Q: A phenylalanine ends a strikingly greasy run of leucine, tryptophan and leucine in a loop of Protein LURP-one-related 4, from Arabidopsis thaliana. How does this 93-residue minibinder meet it?

The target: MARVFPQAAISSPYMSTERETFTVWMKSLVYQTNGLTVYNSNGEITYRVENYDKCSNEVHIMDLHGNILFTIRKKKLWLFGSWYVYRECGSFTSTEEVKPCARIKRSSIRDGDWEVRDETNEVFWILRFDPKFAFQIIDIHGNIIAQVKPKQSSNGITLGEDVLTLEVKPRVDHSLVVTLVTVYGLIKGIDGEVKQLRDFEEEEVAVGDEIAIEI

The starting binder: SEEDKAENDLRVIIYNLGNDPEDFRKQFFSILADIAKNGEPVDTAFQRHLDLFKKFGYEFDDDELEEFYDFLRLLSKYSKINPDFYRIIRRRQ

The predicted pose of the binder on its target:
Amino acid sequence: MARVFPQAAISSPYMSTERETFTVWMKSLVYQTNGLTVYNSNGEITYRVENYDKCSNEVHIMDLHGNILFTIRKKKLWLFGSWYVYRECGSFTSTEEVKPCARIKRSSIRDGDWEVRDETNEVFWILRFDPKFAFQIIDIHGNIIAQVKPKQSSNGITLGEDVLTLEVKPRVDHSLVVTLVTVYGLIKGIDGEVKQLRDFEEEEVAVGDEIAIEI
Amino acid sequence: SEEDKAENDLRVIIYNLGNDPEDFRKQFFSILADIAKNGEPVDTAFQRHLDLFKKFGYEFDDDELEEFYDFLRLLSKYSKINPDFYRIIRRRQ
Repeated sequence: MARVFPQAAISSPYMSTERETFTVWMKSLVYQTNGLTVYNSNGEITYRVENYDKCSNEVHIMDLHGNILFTIRKKKLWLFGSWYVYRECGSFTSTEEVKPCARIKRSSIRDGDWEVRDETNEVFWILRFDPKFAFQIIDIHGNIIAQVKPKQSSNGITLGEDVLTLEVKPRVDHSLVVTLVTVYGLIKGIDGEVKQLRDFEEEEVAVGDEIAIEI
Repeated sequence: SEEDKAENDLRVIIYNLGNDPEDFRKQFFSILADIAKNGEPVDTAFQRHLDLFKKFGYEFDDDELEEFYDFLRLLSKYSKINPDFYRIIRRRQ
């Protein structure tokens, strides 16, 4: 009648008992480029994000072996942007209803915040832009779950302005955190496209719609 | 500012609707134009949008509809003092 169950929870490949630091190499998700790659503190690839199909607006988060861990979908016809996150959604032949494990939508309370809601539509995390931090995930009590900053590495040669440091609180599912970082990157990519369209403020006959919409 | 939010929201809507059916987009922006140019009451325009959403089979929850209503309210308020809102909208109809 022995009980040994805490070890299974601690040994989860997506949780750490200590604060964990990752390096995120972001590619533009808006212009049909590859997704992003996530490296652990030992420089080993831990996660990959691949390009989505133009027709489906899907983004897959994978482990280093190519197993899909999460699928991100943009809600069709939501006026201000809404995102669904599905765990292990790699099959297109299932007829059963697949429930999202997270729904991401703009906060009506604080401009610039995005609420992360569970299956019961309750907010459990908030995605927040902060000028001092490129991006934070916080809980409903204000505790920092994860934060992302530009990597401070080189003075003379930039390895990329899109190389980031991701810190994740102990005992937090960092595969889900990486998924939410990806959602935020998609959101910011759209913000950038909207700003570029404002600069041109005209109907594009031959090119504009394809360029403005390509993500 | 509220005005900057309303302009950004309008541009986000334009971006997000870029691939929807043309007759939906035209009707959608026509209702916005009635607010921005002709002063259509927000509650009337909101109901017209709800009817349009139903006609095209689009469903939204209460939080999403509240966010849209707030956008319409801000559009109504700031179109009275900023002609850019109508200018942006009319290019889309």

A: Binder helices and loops gather around that run, the target's Leu77, Trp78, Leu79 and Phe80. The binder's first helix also reaches a target helix bearing Val194 and Arg198. All structures and outcomes here are computed, with each verdict resting on how a model rates the predicted interface and none on an experiment.

Q: What happens on changing the binder's lysine 5 to aspartate?

A: Lys5, in the first helix, sits near the target's Arg106, another positive charge. The variant scores far below the start. The model cannot place the binder reliably, so no contacts explain why an apparently complementary charge fares so badly.

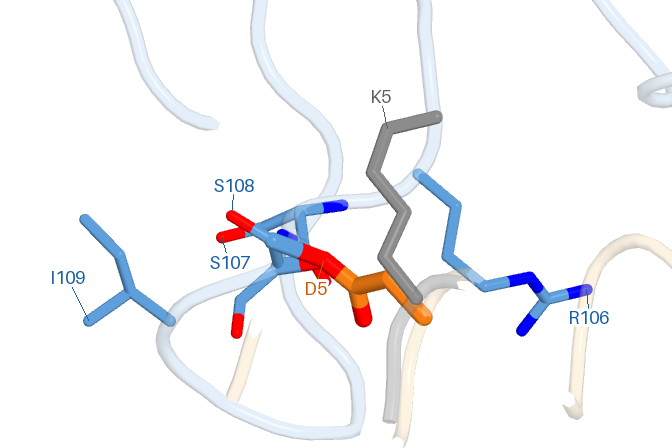
Lysine 5 to aspartate, with the old binder laid onto the new pose, shows the old side chain in gray, the new in orange, and target residues Arg106, Ser107, Ser108 and Ile109 in blue. These views use one predicted model apiece and draw its polar contacts as dashes; the discussion ignores those that don't recur across predictions.

Q: And tyrosine 15 to asparagine?

A: Tyr15, also in the first helix, rests against the target's Ile190, Glu193 and Val194. The replacement is predicted to be severely damaging. No dependable arrangement emerges, but a small polar amide probably cannot cover the surface that the ring does.

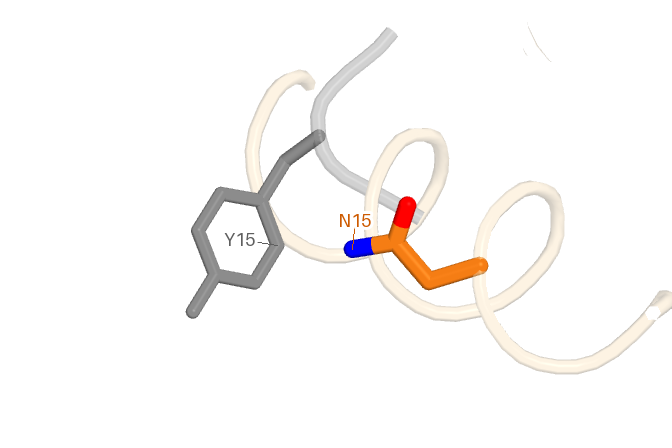
Tyrosine 15 to asparagine is shown with the old binder laid onto the new pose and no target residue near enough to draw.

Q: What about aspartate 20 to asparagine with glutamate 67 to arginine?

A: Asp20, in a loop, touches the target's Leu77. Glu67, in the fourth helix, lies against the target's Phe80 and forms a salt bridge with its Arg106. This variant is a poorer predicted binder than the start. Its placement is uncertain, and neither replacement can be blamed alone.

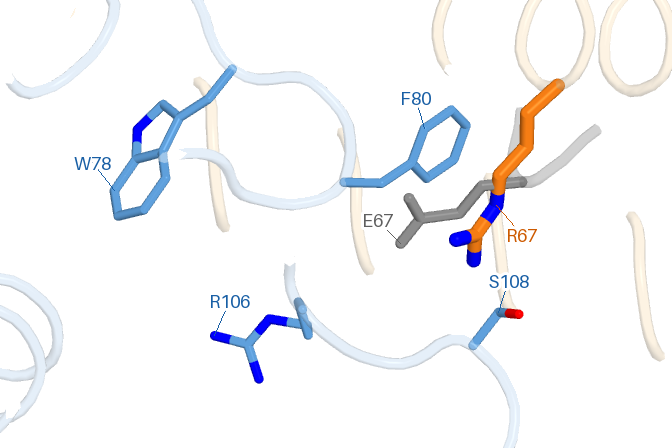
Glutamate 67 to arginine appears with target residues Trp78, Phe80, Arg106 and Ser108.

Q: How does phenylalanine 71 to leucine fare?

A: From the fourth helix, Phe71 meets the target's Phe80. Leucine is predicted to be highly deleterious. The model settles on no trustworthy complex; possibly the smaller side chain supports the pocket around Phe80, or the binder's own fold, less well.

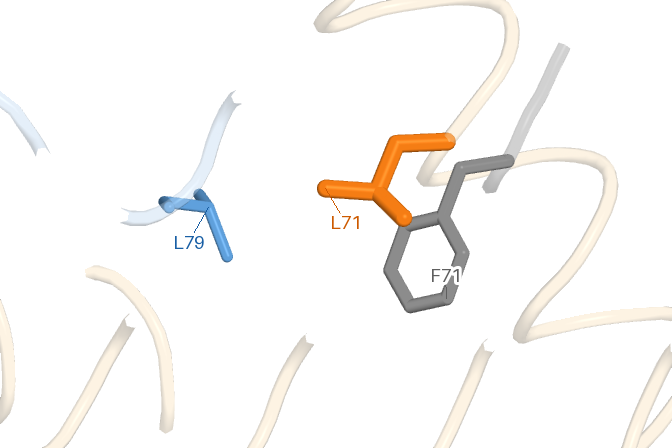
Phenylalanine 71 to leucine is drawn with the target's Leu79, the old binder overlaid on the new pose.

Q: What of aspartate 9 to glutamine?

A: Asp9, in the first helix, touches the target's Phe80 and pairs with its Arg106. The variant is expected to be a weaker binder than the start. Glutamine keeps the Phe80 contact but loses the salt bridge, which may contribute, although neighboring contacts also rearrange.

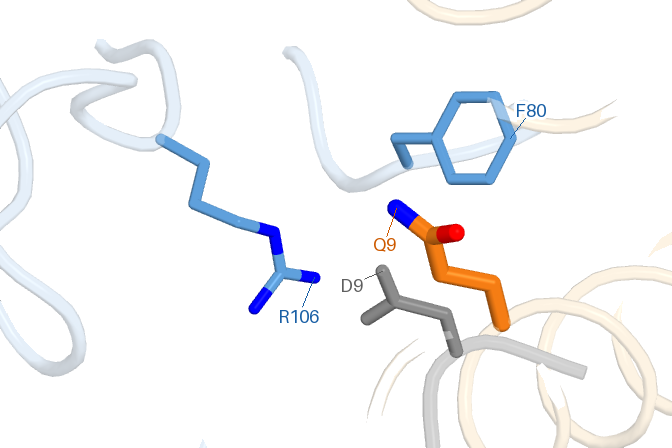
Aspartate 9 to glutamine is shown with target residues Phe80 and Arg106.

Q: Suppose phenylalanine 60 to valine accompanies glutamate 67 to arginine?

A: Phe60, in a loop, leans on the target's Leu77 and Trp78, while Glu67 meets its Phe80 and Arg106. The pair is predicted to be tolerated, about level with the start, which remains the running best. Val60 retains only Leu77. Arg67 keeps Phe80 and hydrogen-bonds to the backbone of Arg106, perhaps offsetting their like charges. The binder's Asp9 also loses its bridge to Arg106, so those salt bridges seem dispensable in some settings.

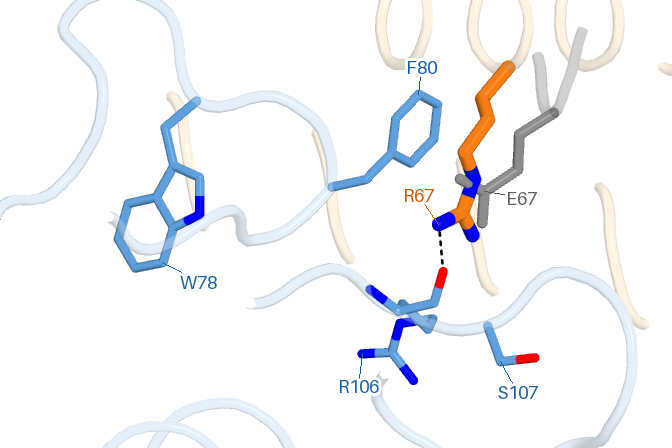
Glutamate 67 to arginine is drawn among target residues Trp78, Phe80, Arg106 and Ser107.

Q: And glutamate 64 to glutamine with phenylalanine 68 to methionine?

A: Both lie in the fourth helix. Glu64 pairs with the target's Lys75 and touches its Trp78; Phe68 contacts its Leu79 and Phe80. The variant probably scores below the start. Gln64 keeps Trp78 without the salt bridge, and Met68 only grazes the ring's former partners. Either loss could matter.

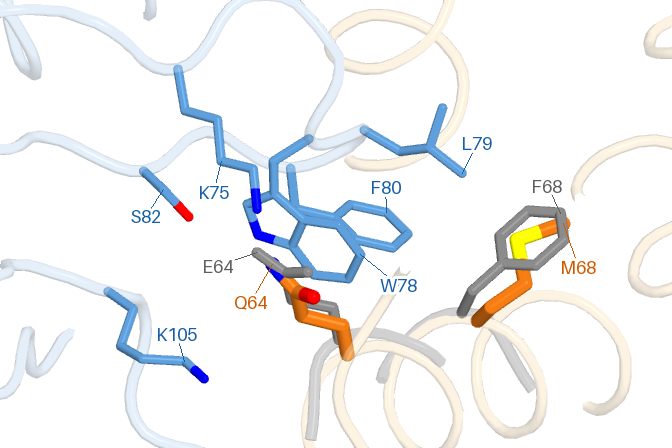
Glutamate 64 to glutamine and phenylalanine 68 to methionine appear with target residues including Lys75, Trp78, Leu79 and Phe80.

Q: What about valine 12 to phenylalanine, phenylalanine 24 to valine, phenylalanine 60 to aspartate and arginine 87 to proline together?

A: Val12, in the first helix, touches the target's Phe80. Phe24, in the second, meets its Leu77, Phe60 meets its Leu77 and Trp78, and Arg87, in the fifth, pairs with its Glu201. The combination is predicted to be damaging. The binder shifts: Phe12 reaches the target's Phe80, Gly81 and Ile190, Val24 moves to Trp78, Asp60 pairs with Lys76, and Pro87 has no lasting partner. Reduced packing around the target's Leu79, or proline straining a helix, might be responsible, but the effects cannot be separated.

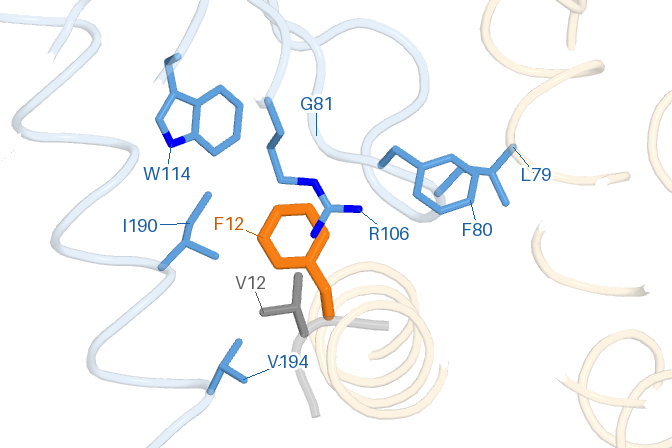
Valine 12 to phenylalanine is shown with target residues including Leu79, Phe80, Gly81 and Ile190.

Q: How about glycine 18 to arginine with aspartate 84 to methionine?

A: Neither Gly18, in the first helix, nor Asp84, in the fifth, consistently touches the target. The pair is predicted to be advantageous and is carried forward as the running best. Contacts hardly explain it: Arg18 approaches the target's similarly charged Lys74, and Met84 finds no stable partner. Replacing a flexible glycine may steady the helix.

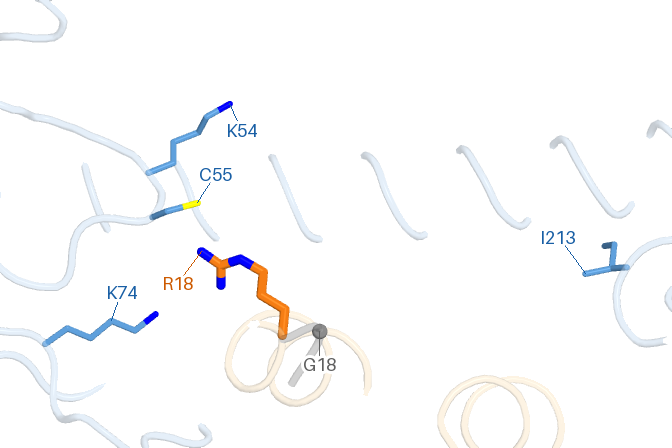
Glycine 18 to arginine appears with target residues Lys54, Cys55, Lys74 and Ile213.

Q: What comes of adding aspartate 4 to glutamate, arginine 11 to phenylalanine, phenylalanine 60 to valine and phenylalanine 68 to leucine?

A: In the first helix, Asp4 has no regular partner, while Arg11 pairs with the target's Glu201 but presses against its positive Arg198. Phe60 and Phe68 here touch the target's Leu77 and Leu79, respectively. The variant scores far above the running best, and all four replacements are kept. Phe11 lies across the target's Leu197, Arg198 and Glu201; Val60 and Leu68 preserve the leucine contacts, and Glu4 stays free. The binder's Ile14 also gains the target's Leu197. Trading charge repulsion for nonpolar packing plausibly helps, though no single replacement can take the credit.

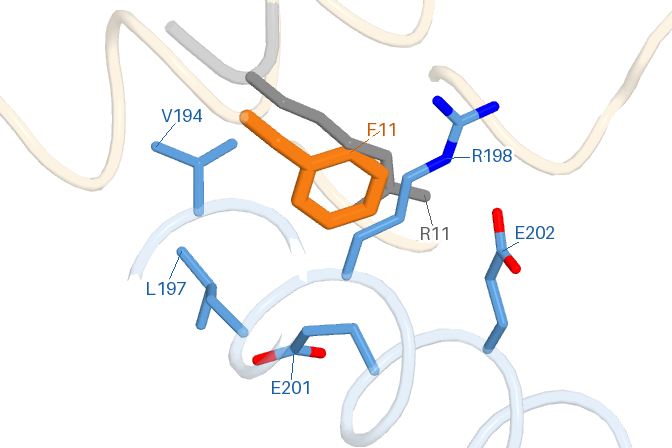
Arginine 11 to phenylalanine is drawn with target residues Val194, Leu197, Arg198, Glu201 and Glu202.

Q: And glutamate 7 to lysine?

A: Glu7, in the first helix, bridges to the target's Arg198 but sits near its negative Glu202. Lysine is predicted to be slightly beneficial and joins the running best. It rests against Arg198 despite their matching charges, while the binder's Glu4 takes over the salt bridge. Relieving repulsion from Glu202 may account for the small gain.

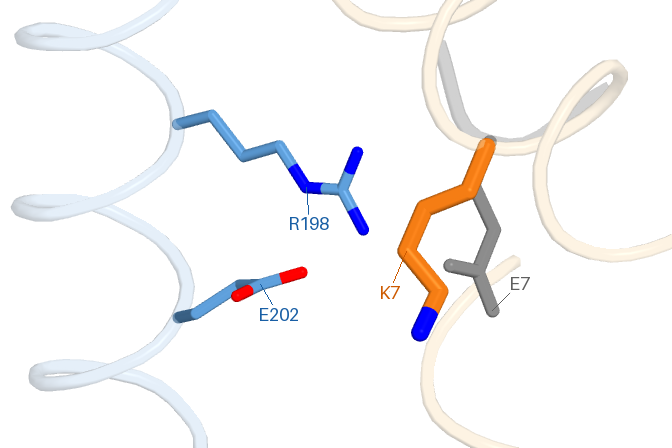
Glutamate 7 to lysine is shown with target residues Arg198 and Glu202.

Q: What about tyrosine 15 to methionine with aspartate 63 to glutamine?

A: Tyr15 still covers the target's Ile190, Glu193 and Val194. Asp63, in the fourth helix, touches the target's Lys105, pairs with Arg117 and hydrogen-bonds to Asn121. The result is a poorer predicted binder than the running best. Met15 exchanges Ile190 for Leu197, and Gln63 keeps only Lys105, now with a hydrogen bond. Losing the ring, the charge or both could be the cause.

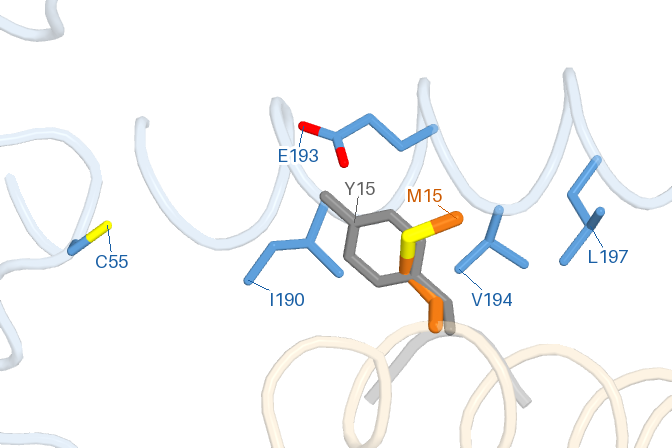
Tyrosine 15 to methionine appears with target residues Cys55, Ile190, Glu193, Val194 and Leu197.

Q: How does asparagine 16 to isoleucine compare?

A: Asn16, in the first helix, nestles against the target's Trp78 and Leu79 and hydrogen-bonds to the latter's backbone. This variant is expected to be a much weaker binder. Isoleucine touches the target's Leu77 and Leu79, but its side chain cannot hydrogen-bond. Even a greasy loop has a polar backbone, and the amide probably helps position it.

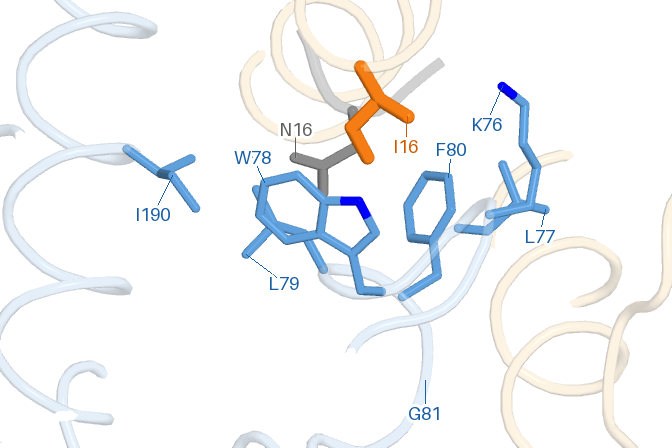
Asparagine 16 to isoleucine is drawn with target residues including Leu77, Trp78, Leu79 and Phe80.

Q: And arginine 91 to tyrosine?

A: Arg91, in the fifth helix, forms a salt bridge with the target's Glu201. The replacement is predicted to be neutral and is not kept. Tyrosine instead meets the target's Ile215, perhaps an even exchange of charge pairing for packing.

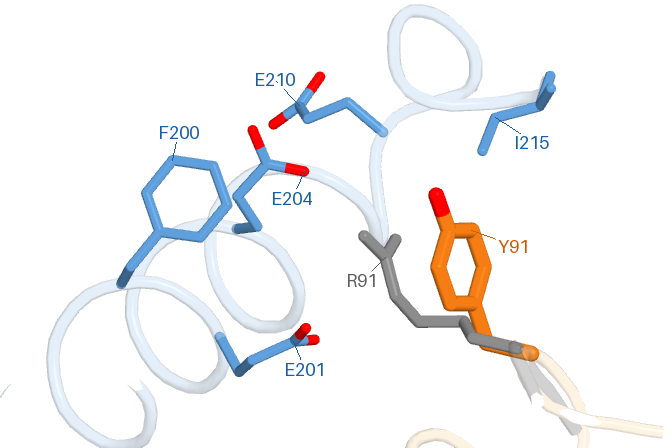
Arginine 91 to tyrosine is shown with target residues including Glu201, Glu204 and Ile215.

Q: What about arginine 87 to tyrosine?

A: Arg87 now lies against the target's Val205. The variant scores about the same as the running best, which stands. Tyrosine merely brushes the target's Glu210, suggesting that this position adds little direct contact.

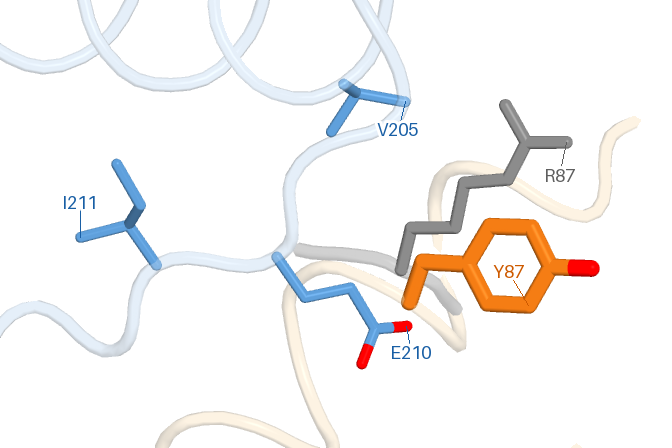
Arginine 87 to tyrosine appears with target residues Val205, Glu210 and Ile211.

Q: Which design ranks highest overall?

A: The one carrying Glu4, Lys7, Phe11, Arg18, Val60, Leu68 and Met84. It is a far better predicted binder than the start, with a confidently modelled interface.

Its sequence: SEEEKAKNDLFVIIYNLRNDPEDFRKQFFSILADIAKNGEPVDTAFQRHLDLFKKFGYEVDDDELEELYDFLRLLSKYSKINPMFYRIIRRRQ

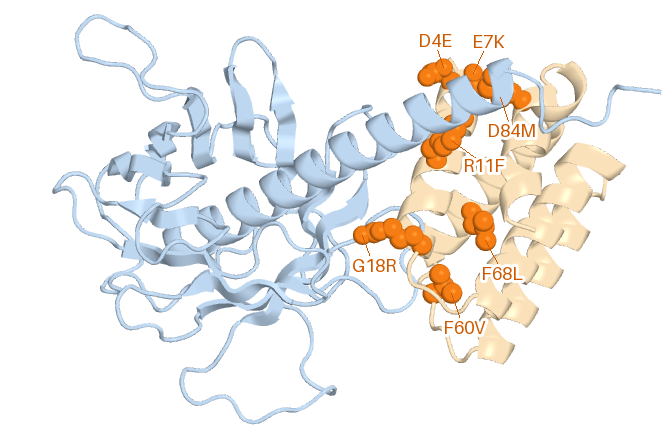
The whole final complex shows the target in pale blue, the binder in pale orange, and side chains differing from the start as orange spheres.

Q: So what does this target want from a binder?

A: The predictions favor a nonpolar cradle for its loop: binder Val12 and Ile13 around target Phe80, Leu17 and Phe28 against Leu79, and Phe24, Phe53, Tyr58 and Val60 around Leu77. Within that cradle they favor Asn16, whose amide bonds to the loop's backbone. Against the target helix they favor Tyr15 and, as part of a group of replacements, Phe11. Around the edge, binder Glu4 pairs with target Arg198, Asp63 with Arg117, and Asp9 and Glu67 with Arg106, though charge matching alone is an unreliable guide.

Binder positions 60 and 68 accept smaller nonpolar side chains in some combinations, and 87 and 91 each tolerate tyrosine. The predictions argue against glutamine at 9 and, most strongly, against aspartate at 5, asparagine at 15, isoleucine at 16 and leucine in place of Phe71.